The target was a polymerase beta nucleotidyltransferase domain-containing protein from Myxococcia, possibly just one domain of it: MDLPELERCLRETLHGFEDVRLALLFGSRAKGRAREGSDVDLAVDAPRAMLGAIGAKVSAAVGAEVDVVRLSEASIPLLRELIRDSLVVHEGTAGAGALWRSRTLALLETDGPWYDRMRDAWIASVARRGLTHGQ

The starting binder was an antibody Fv, numbered sequentially along each chain: VH: QVQLVQSGAEVKKPGSSVKVSCKASGYGLYWFTFNWVRQAPGQGLEWIGQIDLLFGTTNYNAKFQGRVTITVDKSTTTAYMELSSLRSEDTAVYFCAGSESVNPIDYLPYWGQGTTVTVSS VL: DIQMTQSPSSLSASVGDRVTITCKASQDIRSKLAWYQQKPGKAPKFLIYYASSLDWGVPDRFSGSGSGTDFTLTISSLQPEDFATYFCQQYLSLPLTFGQGTKLEIK

The predicted pose of the binder on its target:
């Protein structure tokens, strides 16, 4: 299943999930690096109770394993990936993708630099201790 | 998943102000929006306003505009609602409630225990 | 502002009864309607989102239906713990608005 076919399939499948406010395709399939049998990665704004049902129905429709994460629980590195490389495959409310993007860019402006400083300090600490030292 | 814990009961005189706090704890609070909802004795629920944790963006019910100030402390994940020029009809239980959706206009899955504010002369 | 009107304002029922509570919006809110249960001295408990979807852990004797302006909450077989006040809430636009409540009492 190529990307245009996958996007169409996802949109058709998710259309029946009125409680899903936003769904983003990410990962290898969104980047155009997928191989046959690659997982389908979705990030969603939806009630937690729905994640299992979303995953099961999408997996049945696309014939692949589906990983579903909540947007409210995404890490800073994942949010950066979603901004850079994700595709909107469902909007339960008009403008949901734009609202999410605007708020996420703002979050990354405030918390992204702090995360980068902490990551860089950790990398520098590992380099001083050497690769054979357990961390 | 999210827990909301509010400050204790208040007794106030007419014309004074009250400030109620609501501390959020749990997972996935990036987009959390705090809402303040009050309930007068024997009455229904009335939305006062909201603030998002990320930017402190506020929206107020026009009925309270000019008397209410909602703020948030991002470092402690605590929201505050201050209501000024208190009258006897402001006697109510004040609830904080919220959602972790990226859309701040939402249903309210999480509720604090409520804070009783009594305004009496 | 979108006004939410519930009926009845109160009703009496027995354990095992089927109960229906209605909520009407002053304008089309699509399916952006939630239901809450509140017991005396407690905060509201969230039950239903998107008019008909049950929150996790809500017993399946609760159901919601409707879209547009007319909505219902149904309890198919009333249990002792279901005696409470029920509120609907629209979340299409700000200000968020609630119905005035329906008090469900034991007969």
């Amino acid at each position: 299943m190529d990307l245009p076919e996958l996007e169409r399939c996802l949109r058709e499948t998710l259309h029946g999930f009125e409680d899903v406010r936003l769904a983003l395709l990410f990962g290898s399939r969104a980047k155009g690096r997928a191989r046959e049998g690659s997982d389908v990665d979705l990030a969603v704004d939806a009630p937690r109770a729905m994640l299992g049902a979303i995953g099961a129905k999408v997996s049945a429709a696309v014939g692949a394993e589906v990983d579903v994460v909540r947007l409210s629980e995404a890490s800073i590195p994942l949010l950066r990936e979603l901004i850079r490389d994700s595709l909107v495959v469902h909007e339960g409310t008009a403008g949901a993708g734009a609202l999410w993007r605007s708020r996420t860019l703002a979050l990354l402006e405030t918390d992204g630099p702090w995360y980068d400083r902490m990551r860089d300090a950790w990398i520098a600490s590992v380099a001083r201790r050497g690769l054979t030292h357990g961390q | 998943q999210v827990q909301l814990v509010q400050s204790g009961a208040e007794v106030k005189k007419p014309g004074s102000s009250v400030k109620v706090s609501c501390k959020a704890s749990g997972y996935g609070l990036y987009w959390f929006t705090f809402n303040w909802v009050r309930q007068a004795p024997g009455q229904g629920l009335e939305w006062i306003g909201q603030i998002d944790l990320l930017f402190g963006t506020t929206n107020y019910n026009a009925k309270f505009q000019g008397r209410v100030t909602i703020t948030v402390d991002k470092s402690t994940t605590t929201a505050y609602m201050e209501l000024s020029s208190l009258r006897s009809e402001d006697t109510a239980v004040y609830f904080c409630a919220g959602s972790e959706s990226v859309n701040p206009i939402d249903y309210l899955p999480y509720w604090g225990q409520g804070t009783t504010v009594t305004v009496s002369s | 502002d979108i006004q939410m009107t519930q009926s009845p304002s109160s009703l009496s029922a027995s354990v095992g009864d089927r109960v229906t509570i209605t909520c009407k919006a002053s304008q089309d809110i699509r399916s952006k309607l939630a239901w809450y249960q509140q017991k005396p001295g407690k905060a509201p408990k969230f039950l239903i989102y998107y008019a008909s979807s049950l929150d996790w852990g809500v017993p399946d004797r609760f159901s919601g239906s409707g879209s547009g302006t007319d909505f219902t909450l149904t309890i198919s077989s009333l249990q002792p713990e279901d005696f409470a006040t029920y509120f609907c809430q629209q979340y299409l636009s700000l200000p968020l608005t609630f119905g005035q409540g329906t008090k469900l009492e034991i007969k």

The site was largely helical. At the start, VH CDR-H1 lay against target L71, S72, L79 and the W100 to L107 stretch, while CDR-H2 met target R103. CDR-H3 reached the target's strand residues R21, D45 and R70, and VL bordered its loops around D19 and P47. Residues without a VH or VL prefix below belong to the target, except in the names of swaps. Every structure and binding outcome here came from a computed prediction, not a measurement.

## Round 1: VH Y30D/VL Y50W

After VH Y30D/VL Y50W, the binder was predicted to hold the target about as tightly as the starting design. VH D30 gave up the tyrosine's packing on L107, while the larger VL W50 kept E18 and D19 and added G16 and F17. Loss and gain may have cancelled. Neither swap was kept.

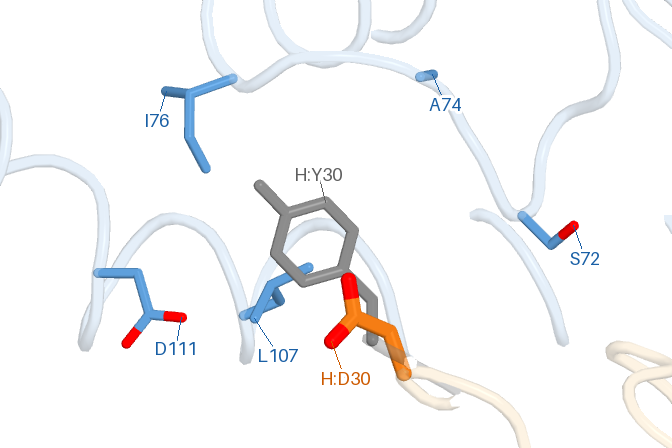
VH Y30D near target S72, L107 and D111, with the old side chain gray, the new one orange and target residues blue. The close-ups each come from a single predicted structure, whose polar contacts are dashed; only those that persist from model to model count as bonds in the text.

## Round 2: VL Y50R

The predicted consequence of VL Y50R was weakened binding. The tyrosine had packed on E18 and D19. Arginine might seem a natural partner for these acids, but the variant had no reliable pose and was dropped. Since tryptophan had been tolerated, an aromatic face may have mattered more than charge.

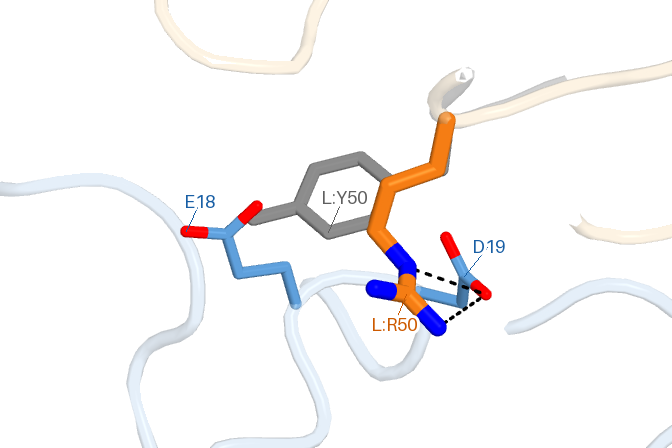
VL Y50R beside target E18 and D19.

## Round 3: VH Y30N/VL R30G

The VH Y30N/VL R30G variant was a keeper, predicted to bind better. VH N30 still touched L107, added packing on S72, and hydrogen-bonded to the backbone of L71, S72 and A74, a job that suits an amide. VL G30 lost the arginine's hydrogen bond to the G92 backbone. The pair became the current lead, though neither swap could be credited alone.

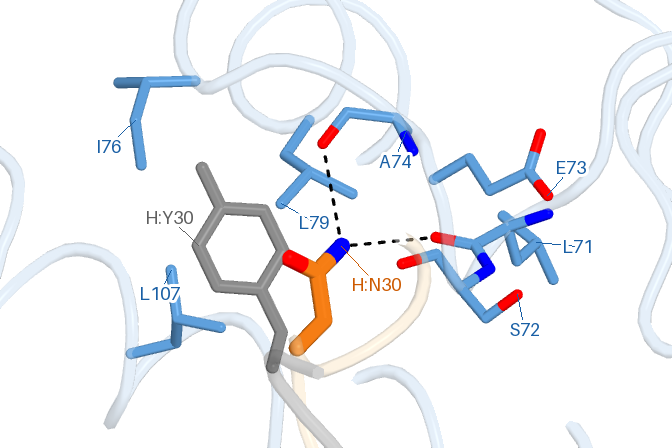
VH Y30N among target L71, S72, A74 and L107.

## Round 4: VH N103D

After VH N103D, the modelled grip was about as tight as the current lead's. Both side chains only grazed D45 and L99, so the added charge had little to act on. VH Y107 lost its contacts with R21 at no evident cost. The swap was not kept.

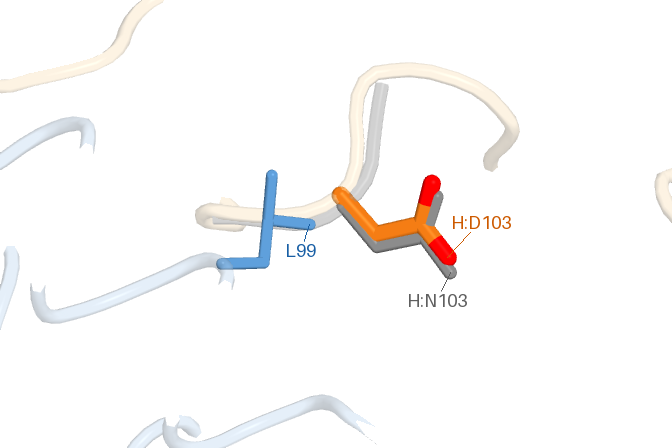
VH N103D near target L99.

## Round 5: VH Y27I

VH Y27I greatly weakened predicted binding and was discarded. The tyrosine had only brushed E73, and the isoleucine variant could not be placed with confidence. So light a contact did not explain the loss; perhaps the ring helped shape CDR-H1.

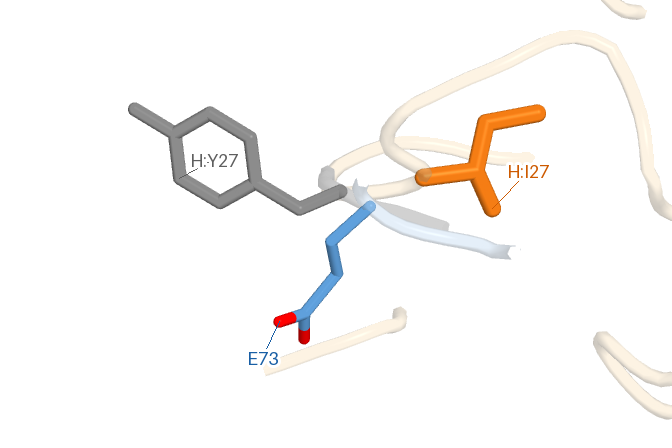
VH Y27I beside target E73.

## Round 6: VH G28P/L29Y

The VH G28P/L29Y variant was one to drop, predicted to bind far worse. Both original residues had merely skimmed the target near S72, and no dependable pose emerged. Proline restricts the backbone and tyrosine adds bulk, so either could have distorted the loop.

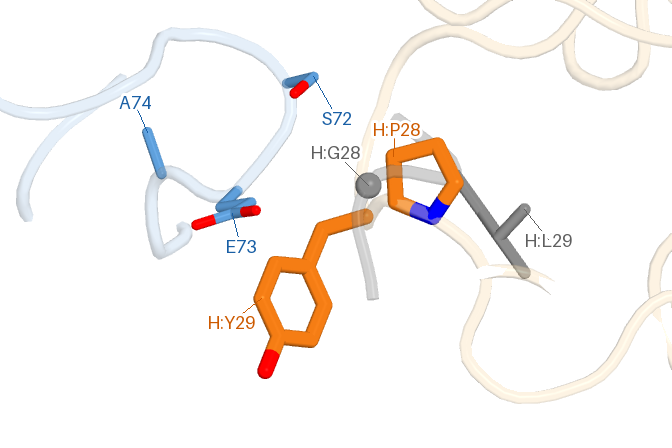
VH G28P/L29Y laid onto the earlier design's pose, near target S72, E73 and A74.

## Round 7: VH S101N/VL Y49I

After VH S101N/VL Y49I, the binder was expected to hold on far more loosely than the current lead. VH S101 had hydrogen-bonded to R21 and D45, and VL Y49 had packed on D19, P47 and M50. With no trustworthy pose, the blame could not be divided, and both swaps were rejected.

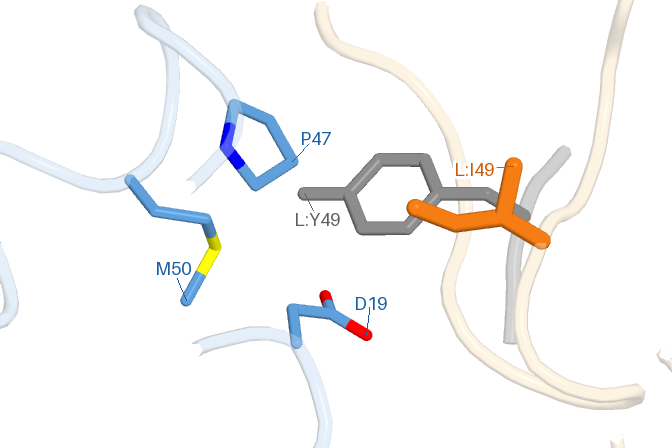
VL Y49I beside target D19, P47 and M50.

## Round 8: VH N30Y/W31L

The computed consequence of VH N30Y/W31L was greatly strengthened binding, and the pose shifted. The restored VH Y30 traded the asparagine's bonds to the target backbone for packing on L79, R103, T104, L107, W114 and Y115, plus hydrogen bonds to W100 and T104. VH L31 kept only S72 and R103 from the tryptophan's broad footprint. Nearby, VH Y27 reached W122 and I123, and VH L29 reached M118.

The starting design also had VH Y30, but there it touched only L107. The smaller neighbour plausibly let the ring settle against these helices. This became the current lead.

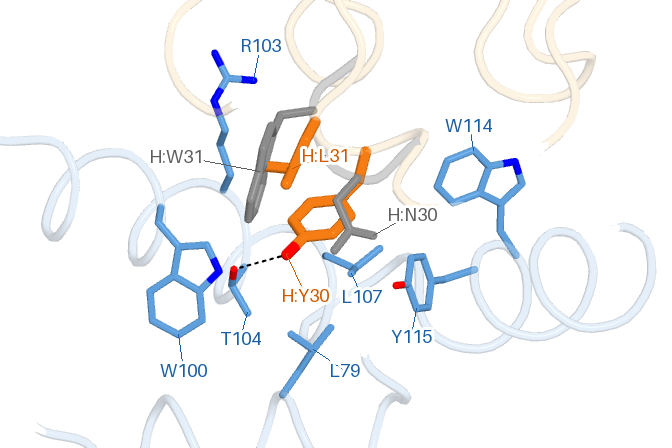
VH N30Y/W31L, with the old binder laid onto the new pose, among target L79, W100, R103, L107 and W114.

## Round 9: VH N103D

VH N103D, tried on this new background, brought no predicted gain or loss. The asparagine's hydrogen bond to T93 became simple packing, suggesting that the bond contributed little. The current lead stood.

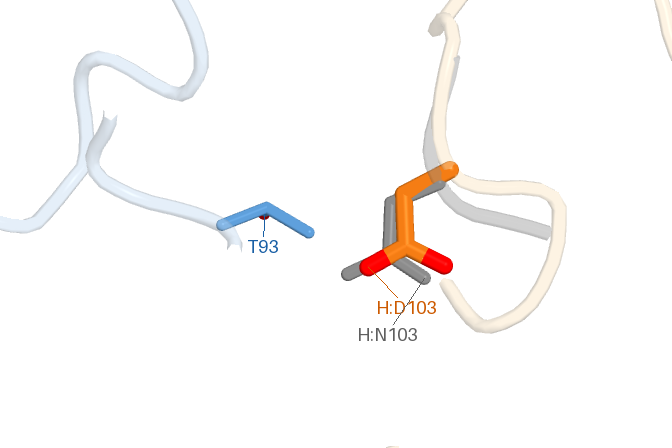
VH N103D beside target T93.

## Round 10: VH L31F/VL G30R

After VH L31F/VL G30R, the binder was predicted to hold the target far more loosely. VH F31 kept R103 but exchanged S72 for L107, and the pose moved, pulling VH Y27 off W122 and I123 and VH L29 off M118. VL R30, like the glycine, made no lasting contact. That pointed to renewed bulk at VH 31, without proving it. Both swaps were dropped.

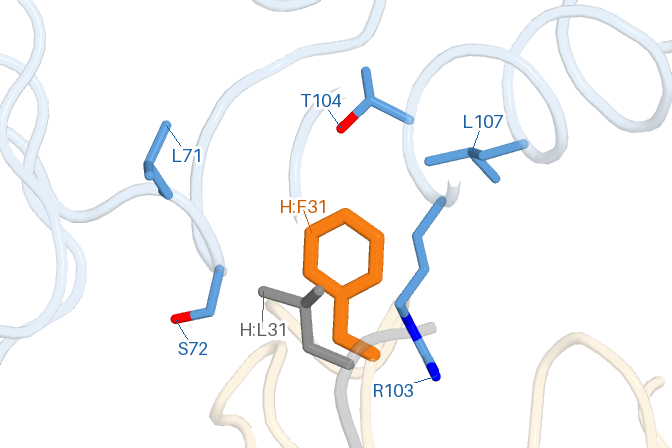
VH L31F among target S72, R103 and L107.

## Round 11: VH S101R/VL Y49L

VH S101R/VL Y49L weakened modelled binding and was not kept. VH R101 formed a salt bridge with D19, but lost the serine's hydrogen bonds to R21 and D45 and brought its positive charge close to R21. VL L49 retained P47 while losing D19 and M50. The pose shifted, and VH Y27 again left W122. The new salt bridge apparently could not offset the other changes.

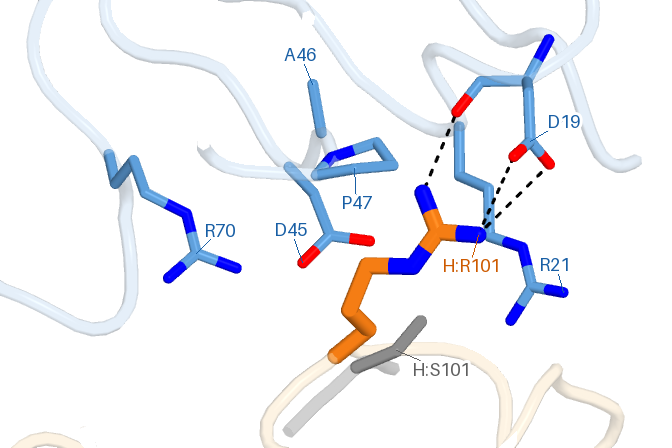
VH S101R among target D19, R21, D45 and P47.

## Round 12: VH F34A

The VH F34A variant was predicted to bind better and became the current lead. Neither side chain made steady contact with the target, so the effect was presumably indirect, perhaps through CDR-H1 resettling. VH Y30 exchanged its hydrogen bond to T104 for one to the L71 backbone, and VL Y91 gained one to D19.

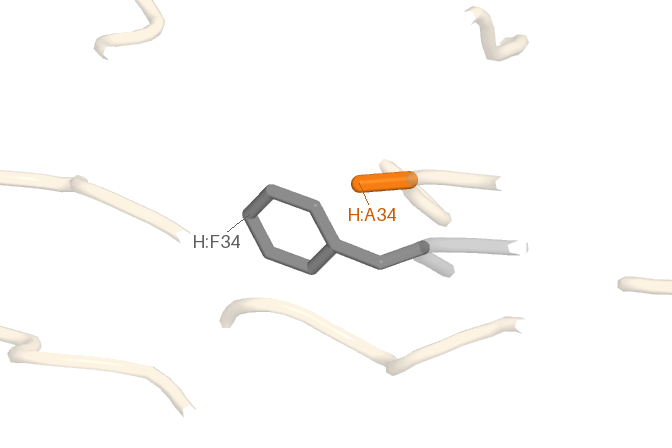
VH F34A, with no target residue close enough to be drawn.

## Round 13: VL Y49V

After VL Y49V, the binder was expected to hold on more tightly, and the swap was carried forward. Valine kept P47 and released M50. Neighbouring VL Y50 then packed on M50 and F17, leaving E18 to VL K32, so the smaller residue may have made room for that ring. Isoleucine and leucine had been tried here only alongside VH S101 swaps, which may have caused those losses.

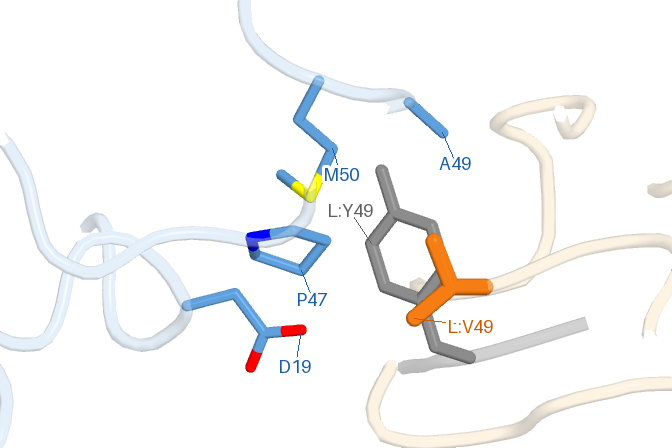
VL Y49V near target D19, P47 and M50.

## Round 14: VH E100Q

The predicted consequence of VH E100Q was preserved binding. Glutamine kept the packing on S72 but lost the salt bridge to R70, while VL K32 gained one with E18. Either the R70 bridge was dispensable or the new one compensated. The swap was not kept.

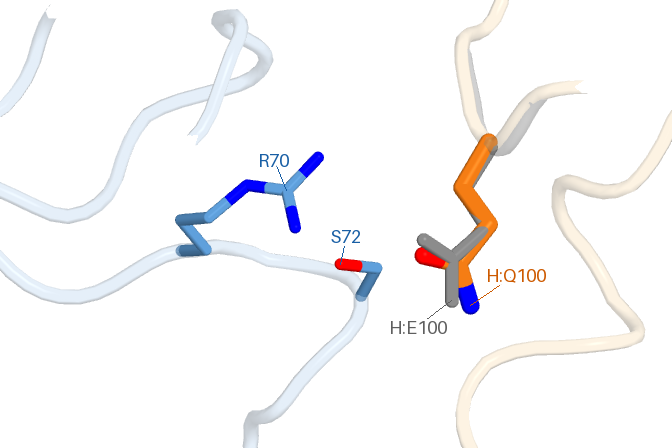
VH E100Q beside target R70 and S72.

## Round 15: VH G28W

The VH G28W variant was predicted to bind worse and was dropped. Glycine had grazed S72, and tryptophan, for all its size, only grazed D111. The pose shifted, and VH Y30 lost R103 and its hydrogen bond to the L71 backbone. Together with round 6, this suggested that the loop needed glycine's small size or flexibility.

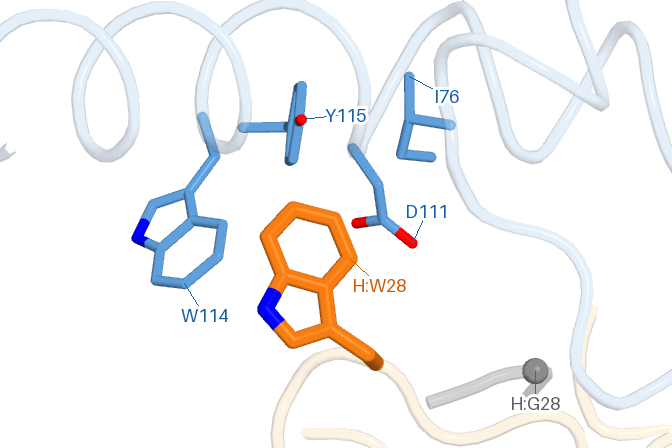
VH G28W, with the old binder laid onto the new pose, near target I76, D111, W114 and Y115.

## What the predictions favor

The best design came from round 13 and carried VH W31L/F34A and VL R30G/Y49V: VH: QVQLVQSGAEVKKPGSSVKVSCKASGYGLYLFTANWVRQAPGQGLEWIGQIDLLFGTTNYNAKFQGRVTITVDKSTTTAYMELSSLRSEDTAVYFCAGSESVNPIDYLPYWGQGTTVTVSS VL: DIQMTQSPSSLSASVGDRVTITCKASQDIGSKLAWYQQKPGKAPKFLIVYASSLDWGVPDRFSGSGSGTDFTLTISSLQPEDFATYFCQQYLSLPLTFGQGTKLEIK

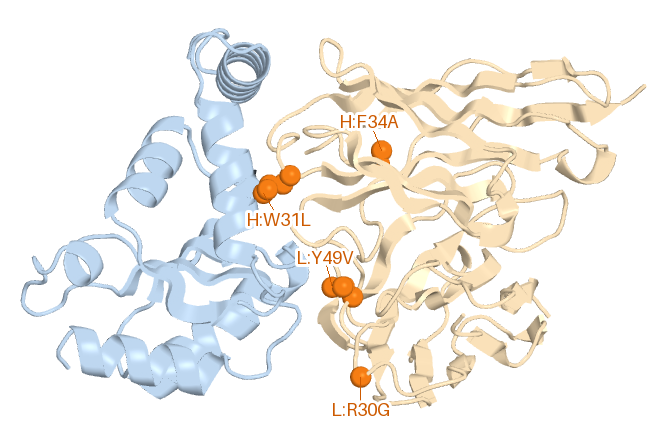
The whole final complex, with the target pale blue, the binder pale orange and side chains that differ from the start as orange spheres.

Its interface was confidently modelled, and it was predicted to bind far better than the start.

On the target's helices, the predictions favored aromatic rings with room to settle: VH Y30 against R103, T104, L107 and W114, and VH Y27 against M118 and W122. These went with glycine at VH 28, leucine at VH 31 and alanine at VH 34. VH D52 paired with R103, supported by packing from VH L54 and F55, though none of these was varied.

At the strands, the favored arrangement was a small, polar VH S101 bonding to R21 and D45, with VH D106 pairing with R21. VH 100 and VH 103 each tolerated an exchange between acid and amide. At the loops, the models preferred a compact valine at VL 49 on P47, beside an aromatic VL 50 on F17, D19 and M50.

The predictions argued against losing the ring at VH 27, adding bulk at VH 28, and placing arginine at VL 50. Less certainly, because they were tested only in pairs, they also disfavored aromatics at VH 31 and larger side chains at VH 101.